# Designing a minibinder against an Mrr-like N-terminal domain

How can a small helical protein grip a surface that mixes aromatic rings and a methionine with charged arginines? Burying the oily groups is generally favourable, but polar groups shut away from water need new partners. This is the problem posed by a site on the restriction system protein Mrr-like N-terminal domain-containing protein from Pseudomonadota.

Target sequence, possibly one domain of the protein: MSVTRSDLTPWILTALNDLGGEAKIVTIAKHIWDKHENDLRSAGDLFYTWQYDMRWAAMKLRQSGKLAASDDTERGRWAIKK

Starting binder, 63 residues: QSIKEKIREAYGRMFDLLDSGKFEELREYIKTNPLLRALIRKNREEIRQLFAQAGADFEEVFQ

Structure prediction before any mutation:
């Protein structure tokens, strides 16, 4: 089953909700890996670029107002916007 | 080690250093990694924005 960049968006939101609404990016990435390793390994080029792609997705989530802005969040962390 | 594996390692290390605020180590890693330098040039505007969100000055780090 093919996975694309767009799947990272819901995976980030799910990971944050599971982790209590805010977490270190490394913890979020580990959560995604722990749940979706097989999907990522089957995703072609995304397997090699997904850590770049997840950060781009999170930036878009911030721009759309779904994550707290960088000014409101400590370095290395993402948070659901209240 | 294939080129794709090197890309995965390069991005992984870059973001580990960036997200932990280790900007001098990041600068040195970029300086000594030609593949990563090429990846940054290819995606310059996106990566500049990602660096800025982590509090890094892209122009100081990517020399």
């Amino acid at each position: 089953m093919s996975v694309t960049r767009s799947d990272l968006t819901p995976w980030i939101l799910t990971a944050l909700n599971d982790l209590g609404g805010e977490a270190k990016i490394v913890t979020i990435a580990k959560h995604i890996w722990d749940k979706h390793e097989n999907d990522l390994r089957s995703a072609g080029d995304l397997f090699y670029t997904w850590q770049y792609d997840m950060r781009w997705a999170a930036m878009k989530l911030r721009q759309s107002g779904k994550l707290a802005a960088s000014d409101d969040t400590e370095r290395g962390r993402w948070a659901i916007k209240k | 080690q294939s080129i794709k594996e090197k890309i995965r390692e390069a991005y992984g290390r870059m973001f580990d250093l960036l997200d932990s605020g280790k900007f001098e180590e990041l600068r040195e890693y970029i300086k000594t990694n030609p593949l990563l330098r090429a990846l940054i040039r290819k995606n310059r505007e996106e990566i500049r924005q990602l660096f800025a969100q982590a509090g890094a000055d892209f122009e100081e780090v990517f020399q």

All structures and binding effects here are computed predictions, not experimental findings. Each design makes replacements in the binder that is the running best at that point.

1. What would you expect D19M with Q49N to do to binding? They are predicted to weaken it greatly. In the starting binder, D19 on helix 1 forms a salt bridge with target R55, and Q49 on helix 4 rests against target M59. The variant has no reliable pose, so the lost charge pair is only a plausible cause. Neither replacement is kept.

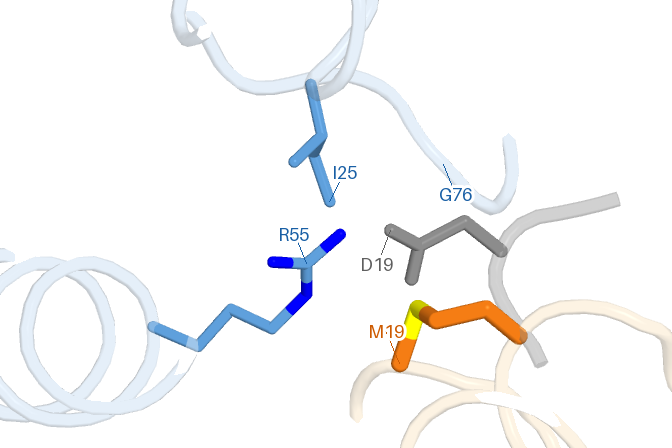
D19M near target I25, R55 and G76, with the old side chain gray, the new one orange and target residues blue. Each close-up shows one of several predicted models, with close polar atoms joined by dashes; the discussion ignores those that don't recur across predictions.

2. If the binder carried N43M and A54W, would binding get stronger? No, it is predicted to weaken sharply. The binder's loop residue N43 lies against target Y52, and A54 on helix 4 makes a backbone hydrogen bond to target R75. No dependable pose emerges afterwards. Tryptophan may be too bulky here, but its effect is not isolated, and both are dropped.

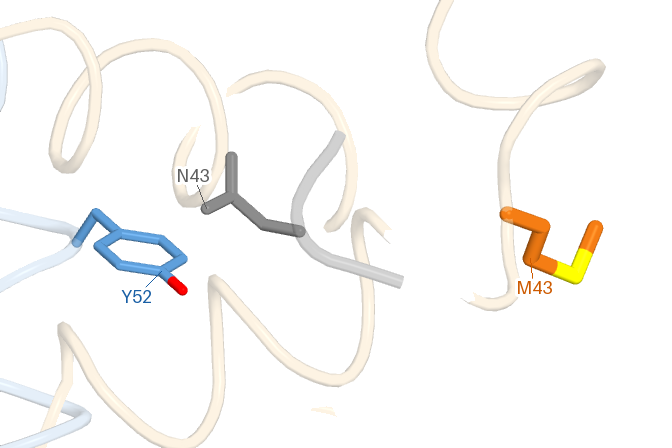
N43M beside target Y52, with the variant laid onto the earlier pose.

3. Relative to the running best, would E5K with Q49M be expected to raise or lower binding? Lower it, most likely. On helix 1, E5 lies against target Y48, which K5 only grazes. M49 keeps the contact with target M59 and adds target W56, so an extra hydrophobic contact does not guarantee a gain. The starting binder stays.

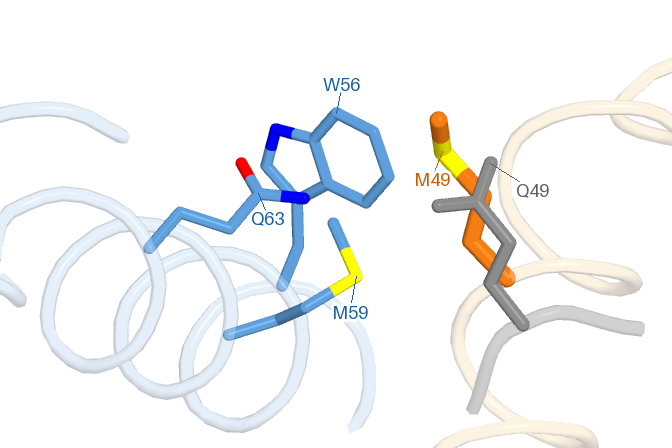
Q49M with target W56, M59 and Q63.

4. Is complex formation favoured or disfavoured by K4M, G12L and D19Y together? Strongly disfavoured, in the prediction. These helix 1 replacements remove two salt bridges, K4 to target D45 and D19 to target R55, and add bulk at G12, which has no stable target contact. The variant cannot be placed reliably, leaving the cause uncertain, and it is discarded.

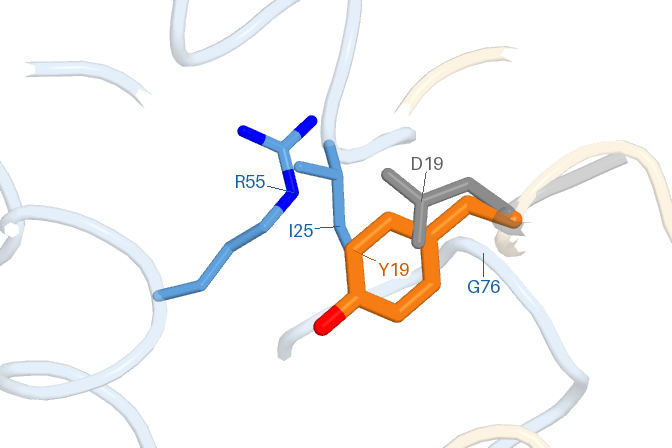
D19Y near target I25, R55 and G76, with the variant laid onto the earlier pose.

5. Is the I47T and A54E variant an improvement on the running best, or a step backward? A predicted improvement. On helix 4, T47 hydrogen-bonds to target Y52, where isoleucine offers only nonpolar contact. E54 retains the backbone hydrogen bond to target R75, adding a salt bridge with target R62 and a hydrogen bond to the backbone of target G76. Either replacement may help by satisfying polar groups, and both are carried forward.

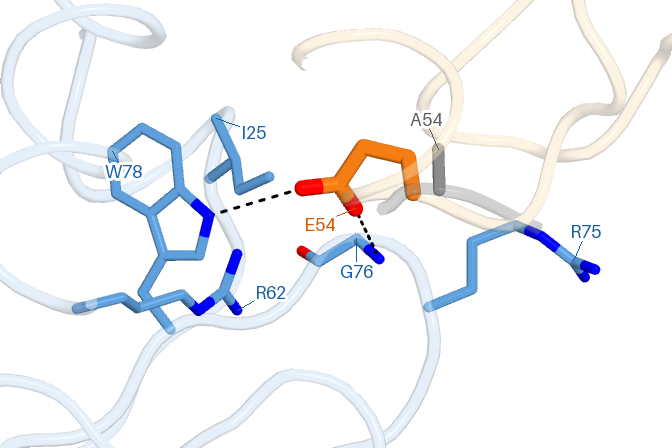
A54E among target I25, R62, R75, G76 and W78.

6. Are K4F and Y11S good or bad news for binding? Bad news: predicted binding suffers greatly. F4 gives up the salt bridge with target D45 and lies against target F47 and Y48. On helix 1, Y11 covers target T49 and Y52, whereas the small serine reaches only Y52. The binder adopts a different pose, perhaps for want of that coverage, and the pair is dropped.

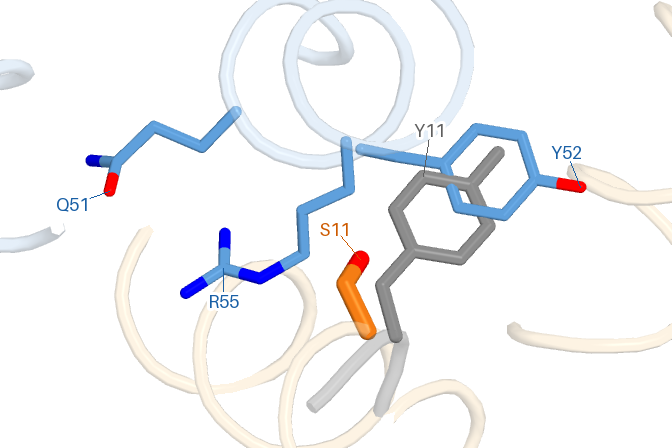
Y11S with target Q51, Y52 and R55, the old binder laid onto the new pose.

7. What, if anything, would you expect E5K with F15G to do to binding? Probably nothing, according to the prediction. Binder position 5 only skims the target either way. F15 on helix 1 contacts target Q51, Y52 and R55, while glycine scarcely reaches R55. Binder M14 now meets target Y52, which may compensate. The running best is unchanged.

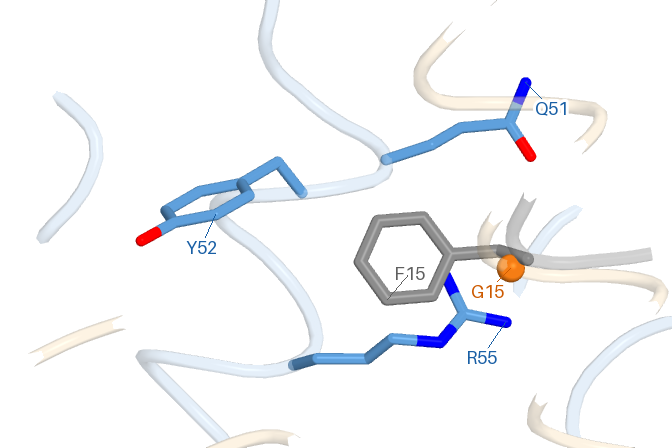
F15G with target Q51, Y52 and R55.

8. If the binder carried I7Y and D19M, would binding get stronger? No, it is expected to become much weaker. I7 on helix 1 only brushes target Y48 and T49, while D19 pairs with target R55. As in designs 1 and 4, losing D19 comes with no trustworthy pose. This suggests that the salt bridge matters, although other replacements accompany each loss. Neither is kept.

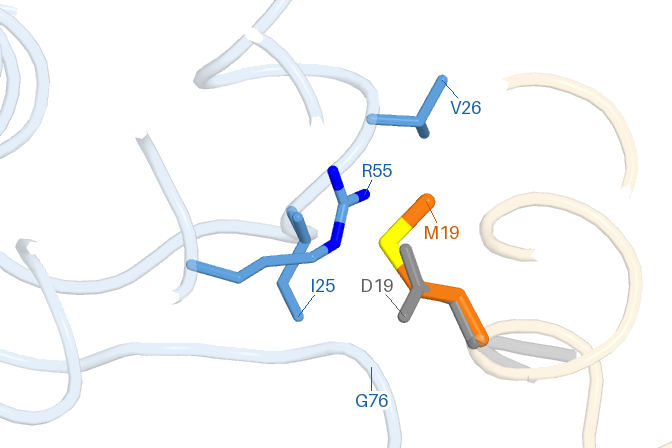
D19M near target I25, V26, R55 and G76, with the variant laid onto the earlier pose.

9. Relative to the running best, would E5I with F15L be expected to raise or lower binding? Neither; it would likely stay about level. I5 remains at the fringe, near target Y48. L15 meets target Q51, Y52 and R55 as phenylalanine does, suggesting that an aromatic ring is optional here. The pair is not adopted.

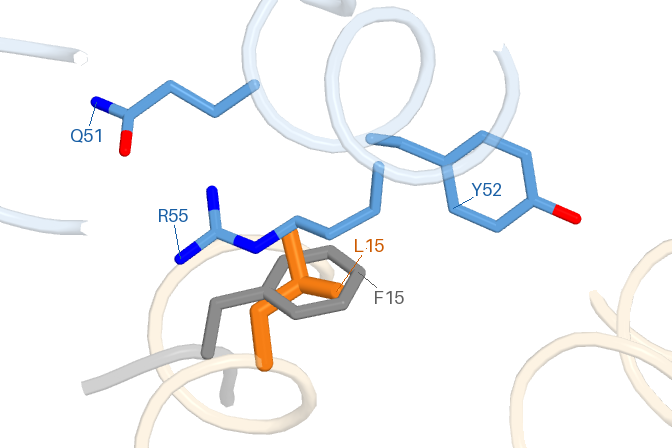
F15L with target Q51, Y52 and R55.

10. Is complex formation favoured or disfavoured by K4Y with Q49F? Heavily disfavoured, as modelled. Y4 stays against target Y48 but cannot form the salt bridge with target D45. F49 contacts target W56 instead of M59. Binder L50 also loses target M59, and E54 loses its salt bridge with target R62. Disturbance along helix 4 may therefore contribute, and the design is set aside.

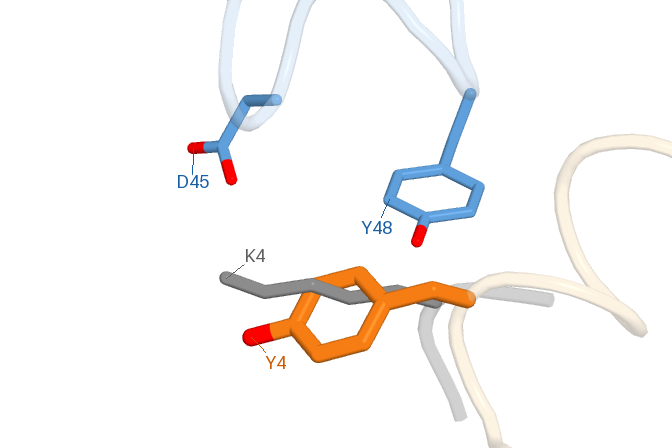
K4Y with target D45 and Y48.

11. Is the R8Y and L50I variant a step forward or backward from the running best? A step forward in predicted binding. On helix 1, R8 contacts target F47 and Y48, while Y8 keeps only Y48. On helix 4, I50 retains leucine's contacts with target Y52, R55 and W56 but not M59. The salt bridge from E54 to target R62 also disappears. These contacts do not explain the gain, but both replacements are carried forward.

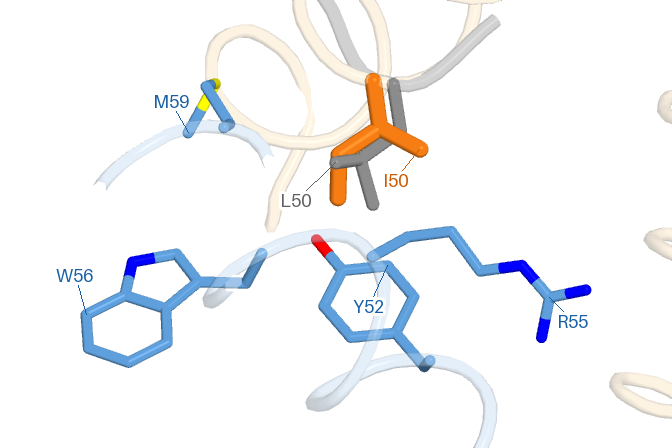
L50I with target Y52, R55, W56 and M59.

12. Are K4G, G12V and Q53W good or bad news for binding? Good news: predicted binding rises. V12 reaches target Q51, and binder Y8 gains a hydrogen bond to the same residue. On helix 4, Q53 hydrogen-bonds to target R62 and S70, whereas W53 lies across target M59, R62 and Q63, with a backbone hydrogen bond to R62. The added coverage may help. G4 gives up the salt bridge with target D45, so losing that bridge seems insufficient to explain designs 4, 6 and 10. All three replacements join the running best.

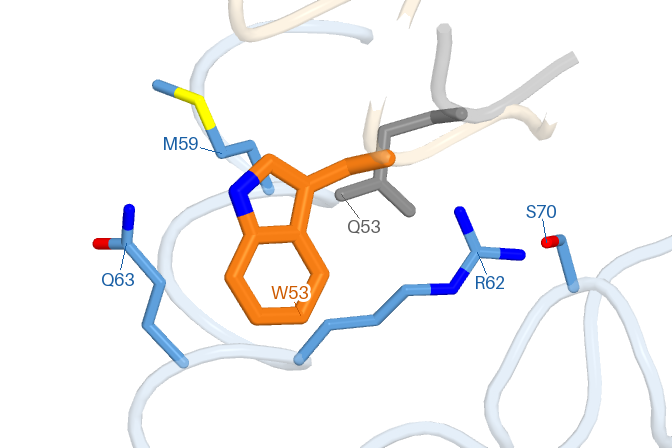
Q53W with target M59, R62, Q63 and S70.

13. What would you expect K6Q with D16A to do to binding? Next to nothing is predicted. Neither helix 1 position has a lasting target contact before or after, which probably explains why their charges are dispensable. The running best stands.

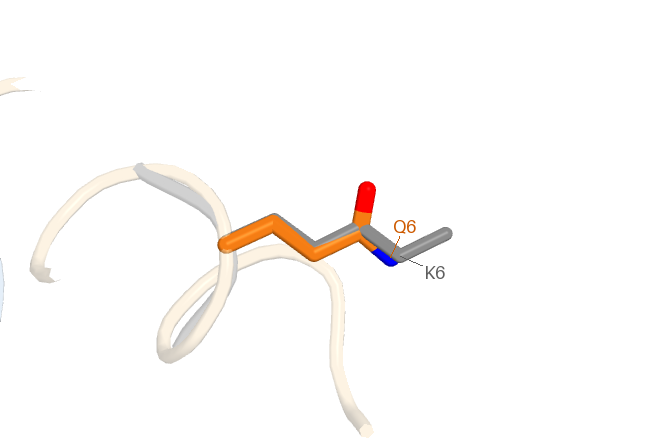
K6Q, with no target residue close enough to be drawn.

14. If the binder carried E46D and I50R, would binding get stronger? No, it is predicted to fall steeply. On helix 4, E46 forms a salt bridge with target R5, hydrogen-bonds to target Y52 and rests on target W56. The shorter aspartate only grazes the two rings. I50, by now touching target Y52, R55, W56 and M59, becomes an arginine that contacts only R55. The pose shifts, plausibly through lost reach and a charge in a largely hydrophobic patch. Both are rejected.

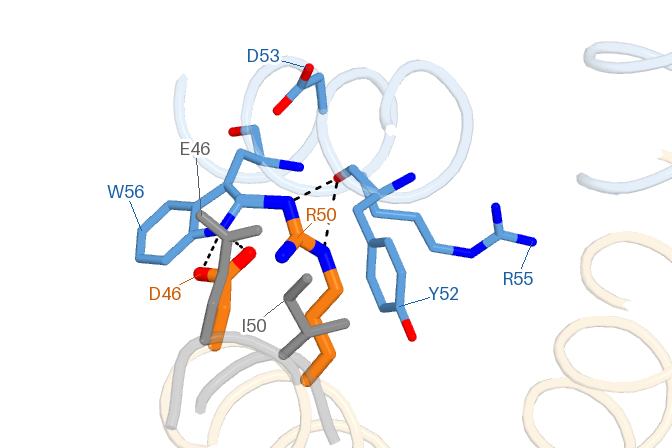
I50R and E46D with target Y52, D53, R55 and W56, the old binder laid onto the new pose.

15. Relative to the running best, would F23E, E46I and E54D be expected to raise or lower binding? Lower it, most likely. On helix 2, E23 loses phenylalanine's contact with target R75. I46 touches target Y52 and W56 but cannot make glutamate's polar bonds. E54 bonds with target R62, R75 and W78, whereas the shorter D54 merely brushes target R55 and R75. The pose shifts, any of these losses could contribute, and no replacement is kept.

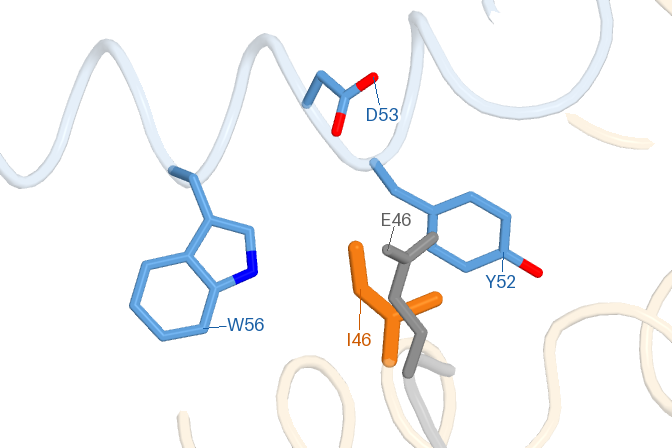
E46I with target Y52, D53 and W56, the old binder laid onto the new pose.

16. Is complex formation favoured or disfavoured by Y11I with W53I? Neither; it is predicted to be about the same. I11 keeps target T49 and Y52 and adds Q51. I53 keeps target M59, trading the contacts with R62 and Q63 for a backbone hydrogen bond to target S70. Branched hydrophobic side chains appear able to stand in for the rings, at least together. The running best is retained.

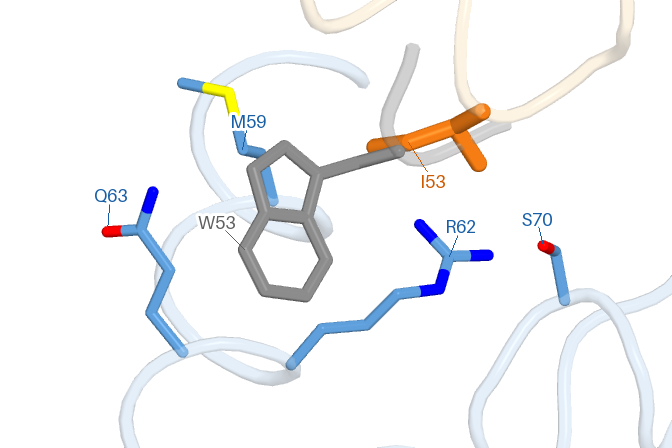
W53I with target M59, R62, Q63 and S70.

The best binder overall is design 12, which carries K4G, R8Y, G12V, I47T, L50I, Q53W and A54E. It is predicted to bind far better than the starting binder, and its interface is modelled with confidence.

Final sequence: QSIGEKIYEAYVRMFDLLDSGKFEELREYIKTNPLLRALIRKNREETRQIFAWEGADFEEVFQ

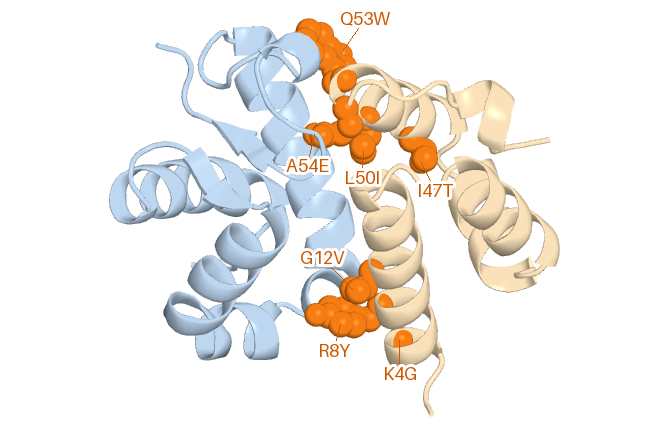
The final complex, with the target pale blue, the binder pale orange and side chains that differ from the start as orange spheres.

What does this target want from a binder? The predictions favour an interface carried by binder helices 1 and 4, although no replacement is tested alone. At its centre, they favour a hydrophobic side chain such as I50 against target Y52, R55, W56 and M59. Around it, they favour acidic residues facing target arginines: D19 for R55, E46 for R5 and E54 for R62, with glutamate's reach at the last two. Binder T47 and Y8 offer hydrogen bonds to target Y52 and Q51 respectively, while V12 and F23 extend the contact surface.

Binder positions 11 and 53 appear to accept aromatic or branched hydrophobic side chains, and positions 6, 15 and 16 tolerate the replacements tried. The predictions argue against removing D19, shortening E46 or E54, and placing arginine at 50, serine at 11 or tryptophan at 54. Designs that replace Q49 or put a large uncharged side chain at position 4 also fare worse every time.